# Changes to a minibinder against HypA

The target is hydrogenase maturation factor HypA from Eubacteriales.

Target sequence: MHELPITESIVRIAADEALKHNVSKINEIRIKVGELSGLVPECIQYYFDVVSLGTKVEGAKLIINKLPIIMKCVNCNFNGETDKFIENKCPNCGGTQLKMVGGNEFYIDSMEVEKDGD

Starting binder: QPLTFELRMRAKYVIVFTYREGGRNRELIKMFLGDADDLPDEVRRAYRAFVAEYGSPPEEVIVEALPQ

Folding the sequences together gives this model.
Amino acid sequence: MHELPITESIVRIAADEALKHNVSKINEIRIKVGELSGLVPECIQYYFDVVSLGTKVEGAKLIINKLPIIMKCVNCNFNGETDKFIENKCPNCGGTQLKMVGGNEFYIDSMEVEKDGD
Amino acid sequence: QPLTFELRMRAKYVIVFTYREGGRNRELIKMFLGDADDLPDEVRRAYRAFVAEYGSPPEEVIVEALPQ
Repeated sequence: MHELPITESIVRIAADEALKHNVSKINEIRIKVGELSGLVPECIQYYFDVVSLGTKVEGAKLIINKLPIIMKCVNCNFNGETDKFIENKCPNCGGTQLKMVGGNEFYIDSMEVEKDGD
Repeated sequence: QPLTFELRMRAKYVIVFTYREGGRNRELIKMFLGDADDLPDEVRRAYRAFVAEYGSPPEEVIVEALPQ
């Protein structure tokens, strides 16, 4: 199941970064998930609530943002979401040679933390 | 497949925005997986996004390279 090992990686990476930064509390972890990743946000959230227990990230809010599929025209370099390419044609130049350049991403975007010394 | 996801999640740099809110010291730690050549543009982009979301500039901006 892809979501469990990915969620374990999120927790481990976030905890490691917190140790480097004298963090007293991790308030929020934001991740980006592409529509083509095959990952289900609800499954990631479920595993996060369990896997985070007893770790540095316990109690942190997980924010999951979905990223759209992005296509690029090879001829003129126009970029856009798939709905901009009516009939598989570039809206800028009419070219039909299109390349997928976004939509399979998965990464930790940011963390919001509190520092020691309050 | 798990290894591939791990590699895609490894940041090469962090951009740290420090600020105060409600009397507390806070940080927004932005992870960047790109290369050094793209880092200045990413810092600029992240700074603009911070100001737009938080309504004021951060106290400090710290950029760190992470070991690989």

All structures and binding outcomes here are computed, and none are measured.

## Leu66Arg

What happens when Leu66, in a binder loop, becomes arginine?

Prediction: Modelled affinity rises sharply. The starting design has no reliable placement on HypA, but this variant settles with Arg66 forming a salt bridge to target Glu17 and a hydrogen bond to target His21. Leucine can make neither bond, and they seem to outweigh resting against the like-charged target Lys20. This becomes the best design so far.

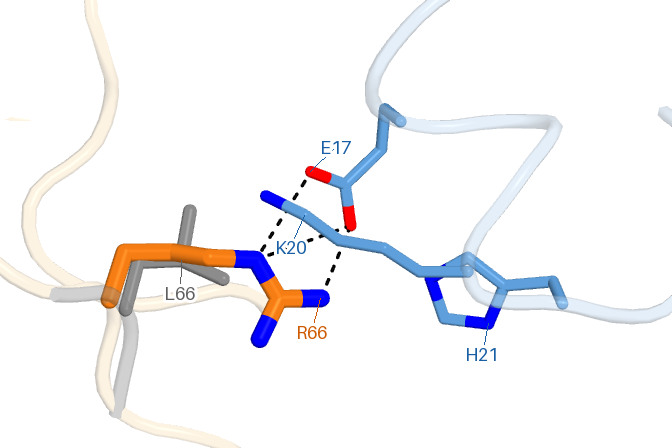
Leu66Arg, with the old side chain gray, the new one orange, and target Glu17, Lys20 and His21 blue. Each close-up shows one of several predicted models, with close polar atoms joined by dashes; the text follows the consensus of the predictions, so the two can differ.

## Glu6Asp + Tyr54Leu

How does the binder fare with aspartate in its first helix and leucine in its second?

Prediction: It is much less likely to bind, by the model. Glu6 pairs with target Arg12 and lies against Ile13, while the shorter Asp6 holds no lasting contact. Leu54 gives up a faint touch on target Glu112. Lost reach at position 6 is a plausible cause, but the two changes cannot be separated.

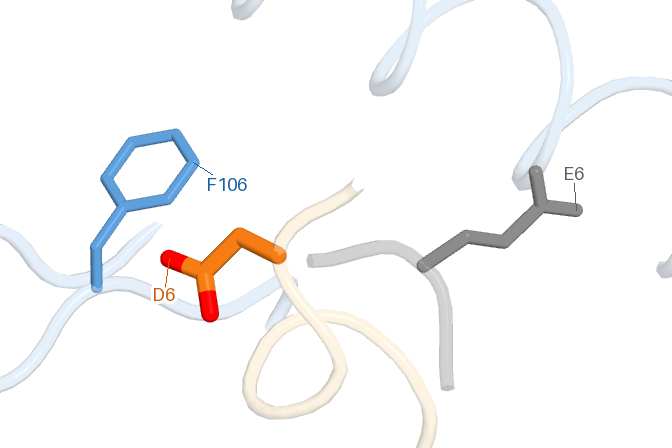
Glu6Asp with target Phe106, the old binder overlaid on the new pose.

## Glu6Tyr

What if binder Glu6 alone changes, to tyrosine?

Prediction: The calculation strongly disfavors it. Tyr6 leaves target Arg12 and Ile13 and meets Asn104 instead. A neutral ring apparently cannot replace an acid paired with arginine.

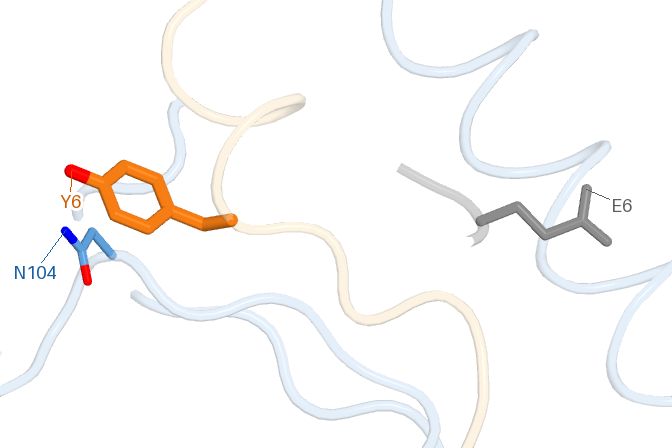
Glu6Tyr with target Asn104, the old binder overlaid on the new pose.

## Arg10Val + Glu27Phe

What comes of making two charged binder residues hydrophobic, one in a loop and one in the second strand?

Prediction: Computed affinity falls steeply. Val10 loses arginine's salt bridge to target Asp16 and its contact with Ile13. Phe27 keeps the backbone hydrogen bond to target Val113 and rests on Val113 and Lys115, but cannot pair with the lysine's charge. Either missing salt bridge could contribute.

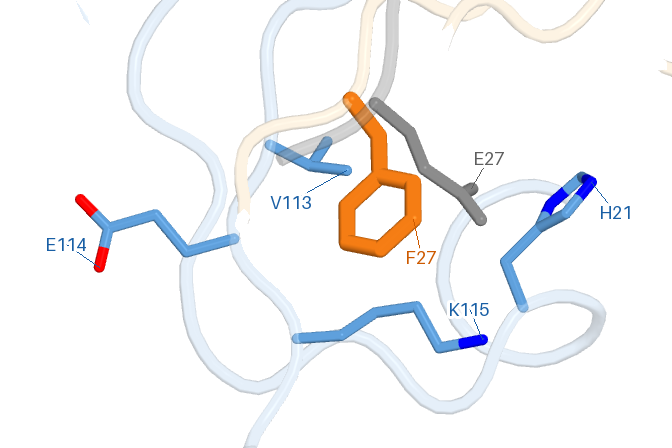
Glu27Phe with target His21, Val113, Glu114 and Lys115.

## Tyr54Lys

How does lysine compare with Tyr54 in the binder's second helix?

Prediction: This variant is less likely to bind, by the model. Lys54 forms a salt bridge with target Glu112, which tyrosine only grazes. However, binder Arg26 loses its own bridge to that glutamate, so the lysine may merely displace an existing partner. Packing elsewhere shows both gains and losses.

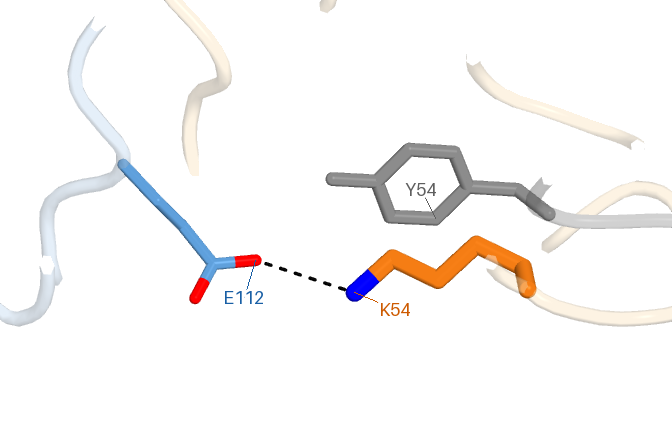
Tyr54Lys with target Glu112.

## Glu27Gln + Ile29Gly

What do glutamine and glycine do in the binder's second strand?

Prediction: They are heavily disfavored, and the model finds no dependable complex. In the best design so far, Glu27 and Ile29 bond to the backbones of target Val113 and Met111, joining two strands edge to edge. Glutamine removes the charge that pairs with target Lys115. Glycine removes the side chain covering target His21 and Val113, and may also loosen the strand.

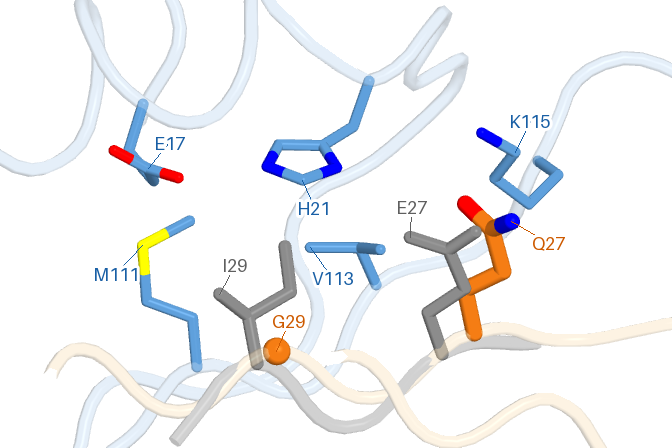
Glu27Gln + Ile29Gly overlaid on the earlier pose, with target Glu17, His21, Met111, Val113 and Lys115.

## Met31Ile

Does it matter if Met31, further along that binder strand, becomes isoleucine?

Prediction: Binding becomes far less likely in the model, which cannot place the variant with confidence. Met31 reaches target Glu17, Ile108 and Met111 while its backbone bonds to Asp109. Isoleucine is also hydrophobic, but its shorter, branched shape probably fits this spot poorly.

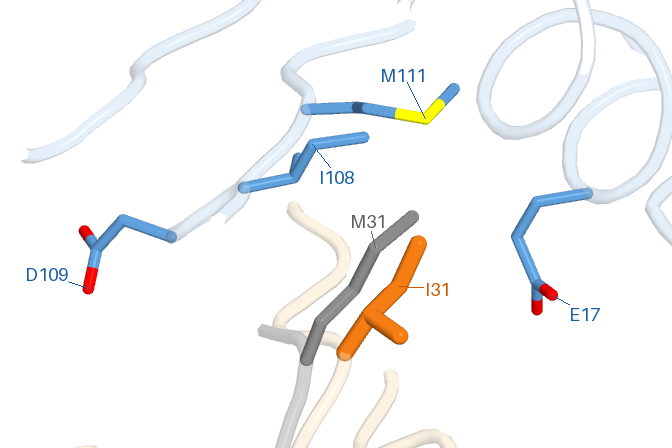
Met31Ile overlaid on the earlier pose, with target Glu17, Ile108, Asp109 and Met111.

## Glu27Met + Glu64Tyr

What follows from replacing a glutamate in each of the binder's second and third strands?

Prediction: Expected affinity falls. Tyr64 trades an unfavorable charge near target Glu17 for hydrogen bonds to Glu17 and His21. Met27 adds packing but gives up the salt bridge to target Lys115, and binder Arg10 loses its bridge to target Asp16. The lost charge pairs may outweigh the gains.

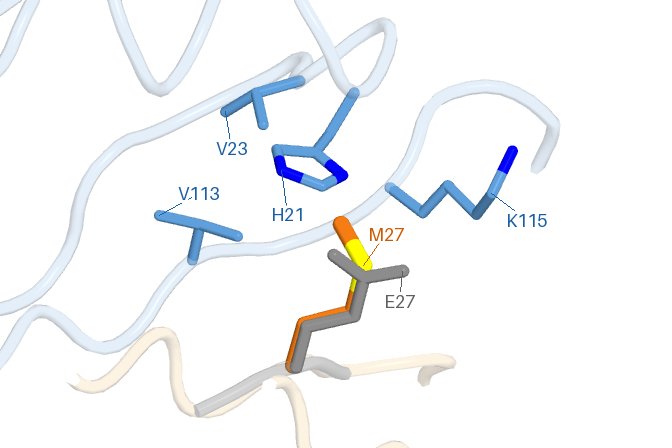
Glu27Met with target His21, Val23, Val113 and Lys115.

## Leu7Gln

What is the effect of glutamine in place of Leu7, in the binder's first helix?

Prediction: The calculation favors it. Neither side chain stays in touch with the target, so the contacts do not explain the gain. Gln7 joins Arg66 in the best design so far.

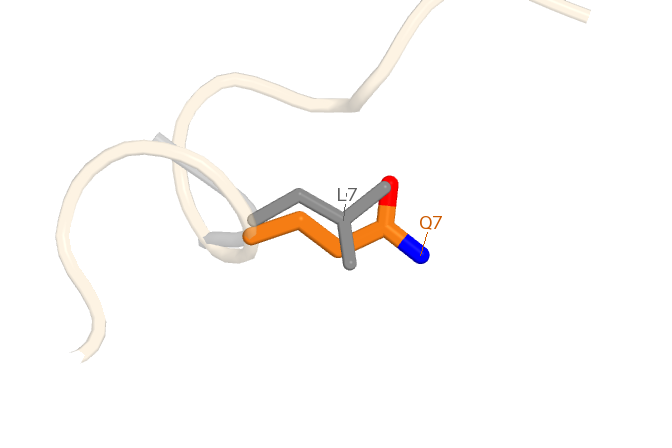
Leu7Gln, with no target residue near enough to draw.

## Leu28Ser

How does a small, polar serine serve in place of Leu28 in the binder's second strand?

Prediction: Modelled affinity drops. Ser28 hydrogen-bonds to target Glu112, where leucine lies against it, but binder Tyr19 loses its packing on that glutamate and binder Arg26 its salt bridge. Leucine's bulk may help hold this cluster together.

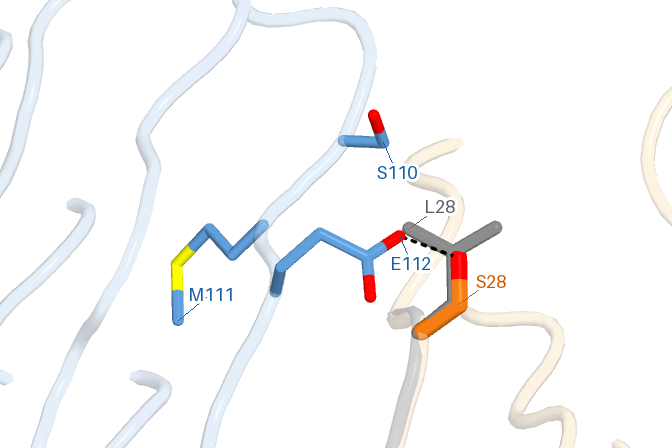
Leu28Ser with target Ser110, Met111 and Glu112.

## Phe5Met + Ala11Pro

What about methionine in the binder's first helix, with proline in the following loop?

Prediction: The variant is more likely to bind, by the model. Phe5 contacts target Ile6, whereas the flexible Met5 reaches Pro5 as well. Pro11 brushes target Ile13 and Glu17, where alanine has no lasting contact, and binder Met31 now meets target Ile13 too. Better packing or a stiffer loop could be responsible. Both changes are carried forward.

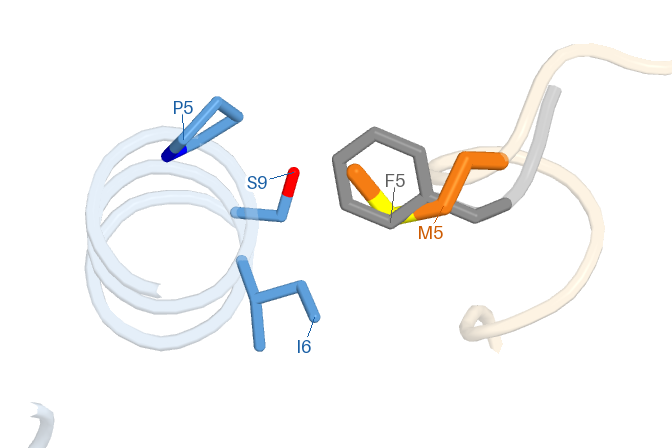
Phe5Met with target Pro5, Ile6 and Ser9.

## Met31Ile alongside Met5, Gln7 and Pro11

How does isoleucine at binder strand position 31 fare in the updated design?

Prediction: It is strongly disfavored. Ile31 touches target His21 and Met111 but loses Ile13, Glu17 and Ile108. Its backbone bond moves from target Asp109 to Met111, suggesting that the strand slips, and binder Met5 loses its contacts. Both tests point to a need for methionine's long, unbranched shape.

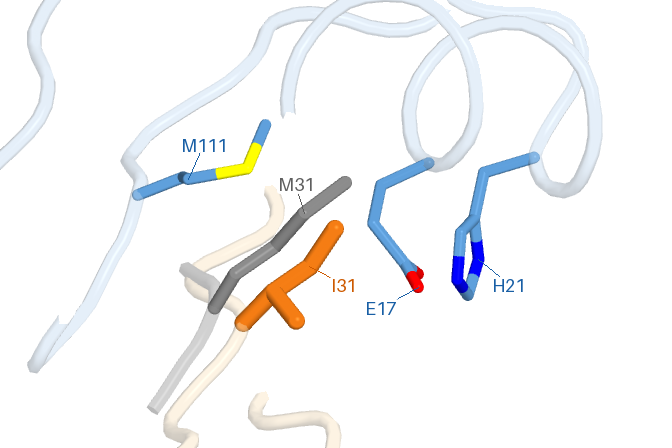
Met31Ile with target Glu17, His21 and Met111, the old binder overlaid on the new pose.

## Pro11Lys + Tyr54Asn

What if the binder takes lysine in the loop and asparagine in the second helix?

Prediction: The modelled chance of binding falls sharply, and no trustworthy pose emerges. The changes replace Pro11, lightly touching target Ile13 and Glu17, and Tyr54, which in the best design so far hydrogen-bonds to target Glu112. Which matters more is unclear.

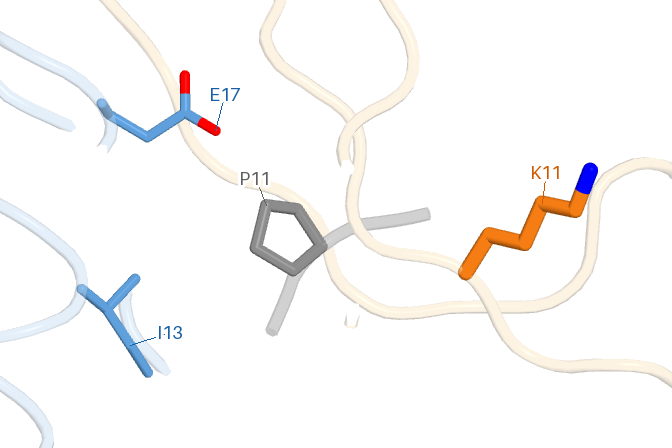
Pro11Lys overlaid on the earlier pose, with target Ile13 and Glu17.

## Arg24Asp + Glu64Gln

What results from reversing a charge in the binder's second strand and removing one in its third?

Prediction: Computed affinity declines. Arg24 forms a salt bridge with target Glu114, whereas Asp24 sets one acid beside another. Gln64, like the glutamate it replaces, only skims target His21. Repulsion is a likely contributor, though binder Tyr54 also loses its bond to target Glu112.

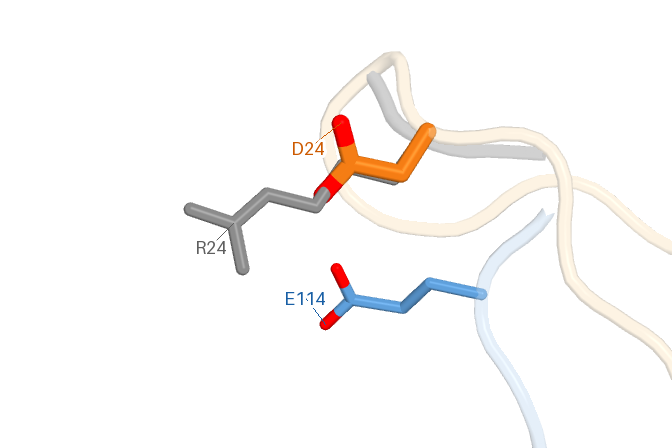
Arg24Asp with target Glu114.

## Ile29Lys + Tyr54His

How do lysine in the binder's second strand and histidine in its second helix perform together?

Prediction: The calculation disfavors them by a wide margin. Lys29 keeps the backbone bond to target Met111 and adds hydrogen bonds to His21 and the Glu17 backbone, but loses isoleucine's contact with Val113. His54 lacks tyrosine's bond to target Glu112. That loss, or the cost of placing a charge in a hydrophobic spot, may explain the result.

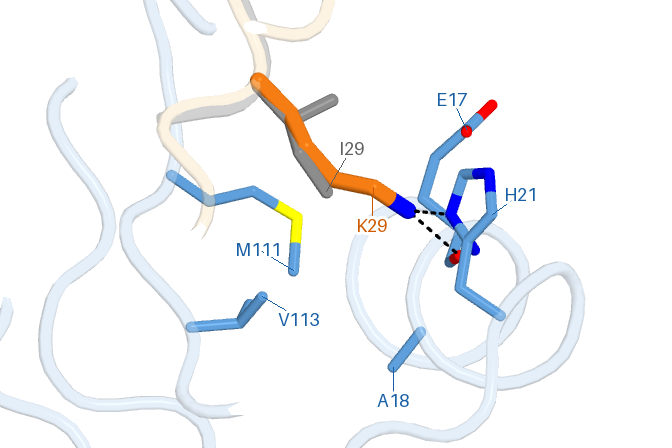
Ile29Lys with target Glu17, Ala18, His21, Met111 and Val113.

## Glu6Lys

What does reversing the charge of Glu6 in the binder's first helix do?

Prediction: Expected affinity falls a long way. Glu6 hydrogen-bonds to target Ser9, pairs with Arg12 and leans on Ile13. Lys6 keeps none of these contacts and is probably repelled by the arginine.

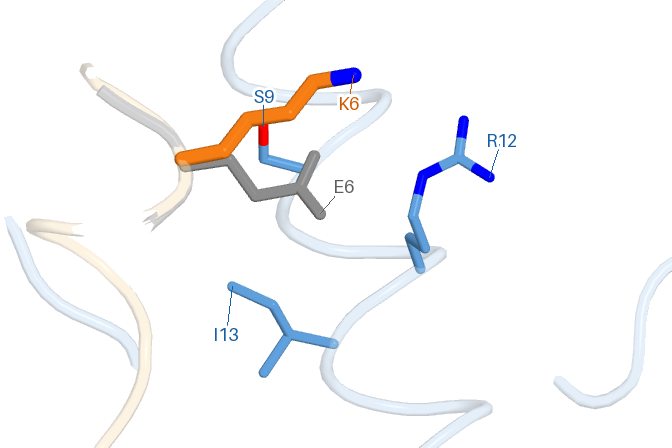
Glu6Lys with target Ser9, Arg12 and Ile13.

## What does HypA want from a binder?

The best design overall carries Phe5Met + Leu7Gln + Ala11Pro + Leu66Arg. Its interface is confidently predicted, and by the model it is far more likely to bind than the start.

Final sequence: QPLTMEQRMRPKYVIVFTYREGGRNRELIKMFLGDADDLPDEVRRAYRAFVAEYGSPPEEVIVEARPQ

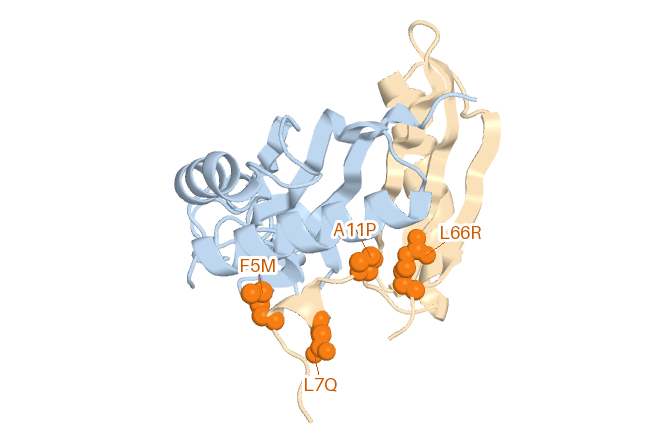
The final complex, with the target pale blue, the binder pale orange and side chains that differ from the start as orange spheres.

The predictions favor a binder strand whose residues 25, 27, 29 and 31 pair with the backbone of target Lys115, Val113, Met111 and Asp109. Hydrophobic Ile29 and long, unbranched Met31 reach across to the target's helix, while bulky Leu28 rests on target Ser110 and Glu112.

Around this core, they favor complementary charges. Binder Glu6 and Glu27 meet target Arg12 and Lys115, and binder arginines 10, 24, 26 and 66 meet target Asp16, Glu114, Glu112 and Glu17, respectively. Tyrosine is preferred at binder position 54 and glutamine at 7, with Met5 and Pro11 favored as a pair.

The calculations disfavor variants that shorten, neutralize or reverse the binder's acid at 6, shrink 28, put glycine or lysine at 29, or place isoleucine at 31. They also caution against adding a hydrogen bond or salt bridge at the expense of an existing charge pair.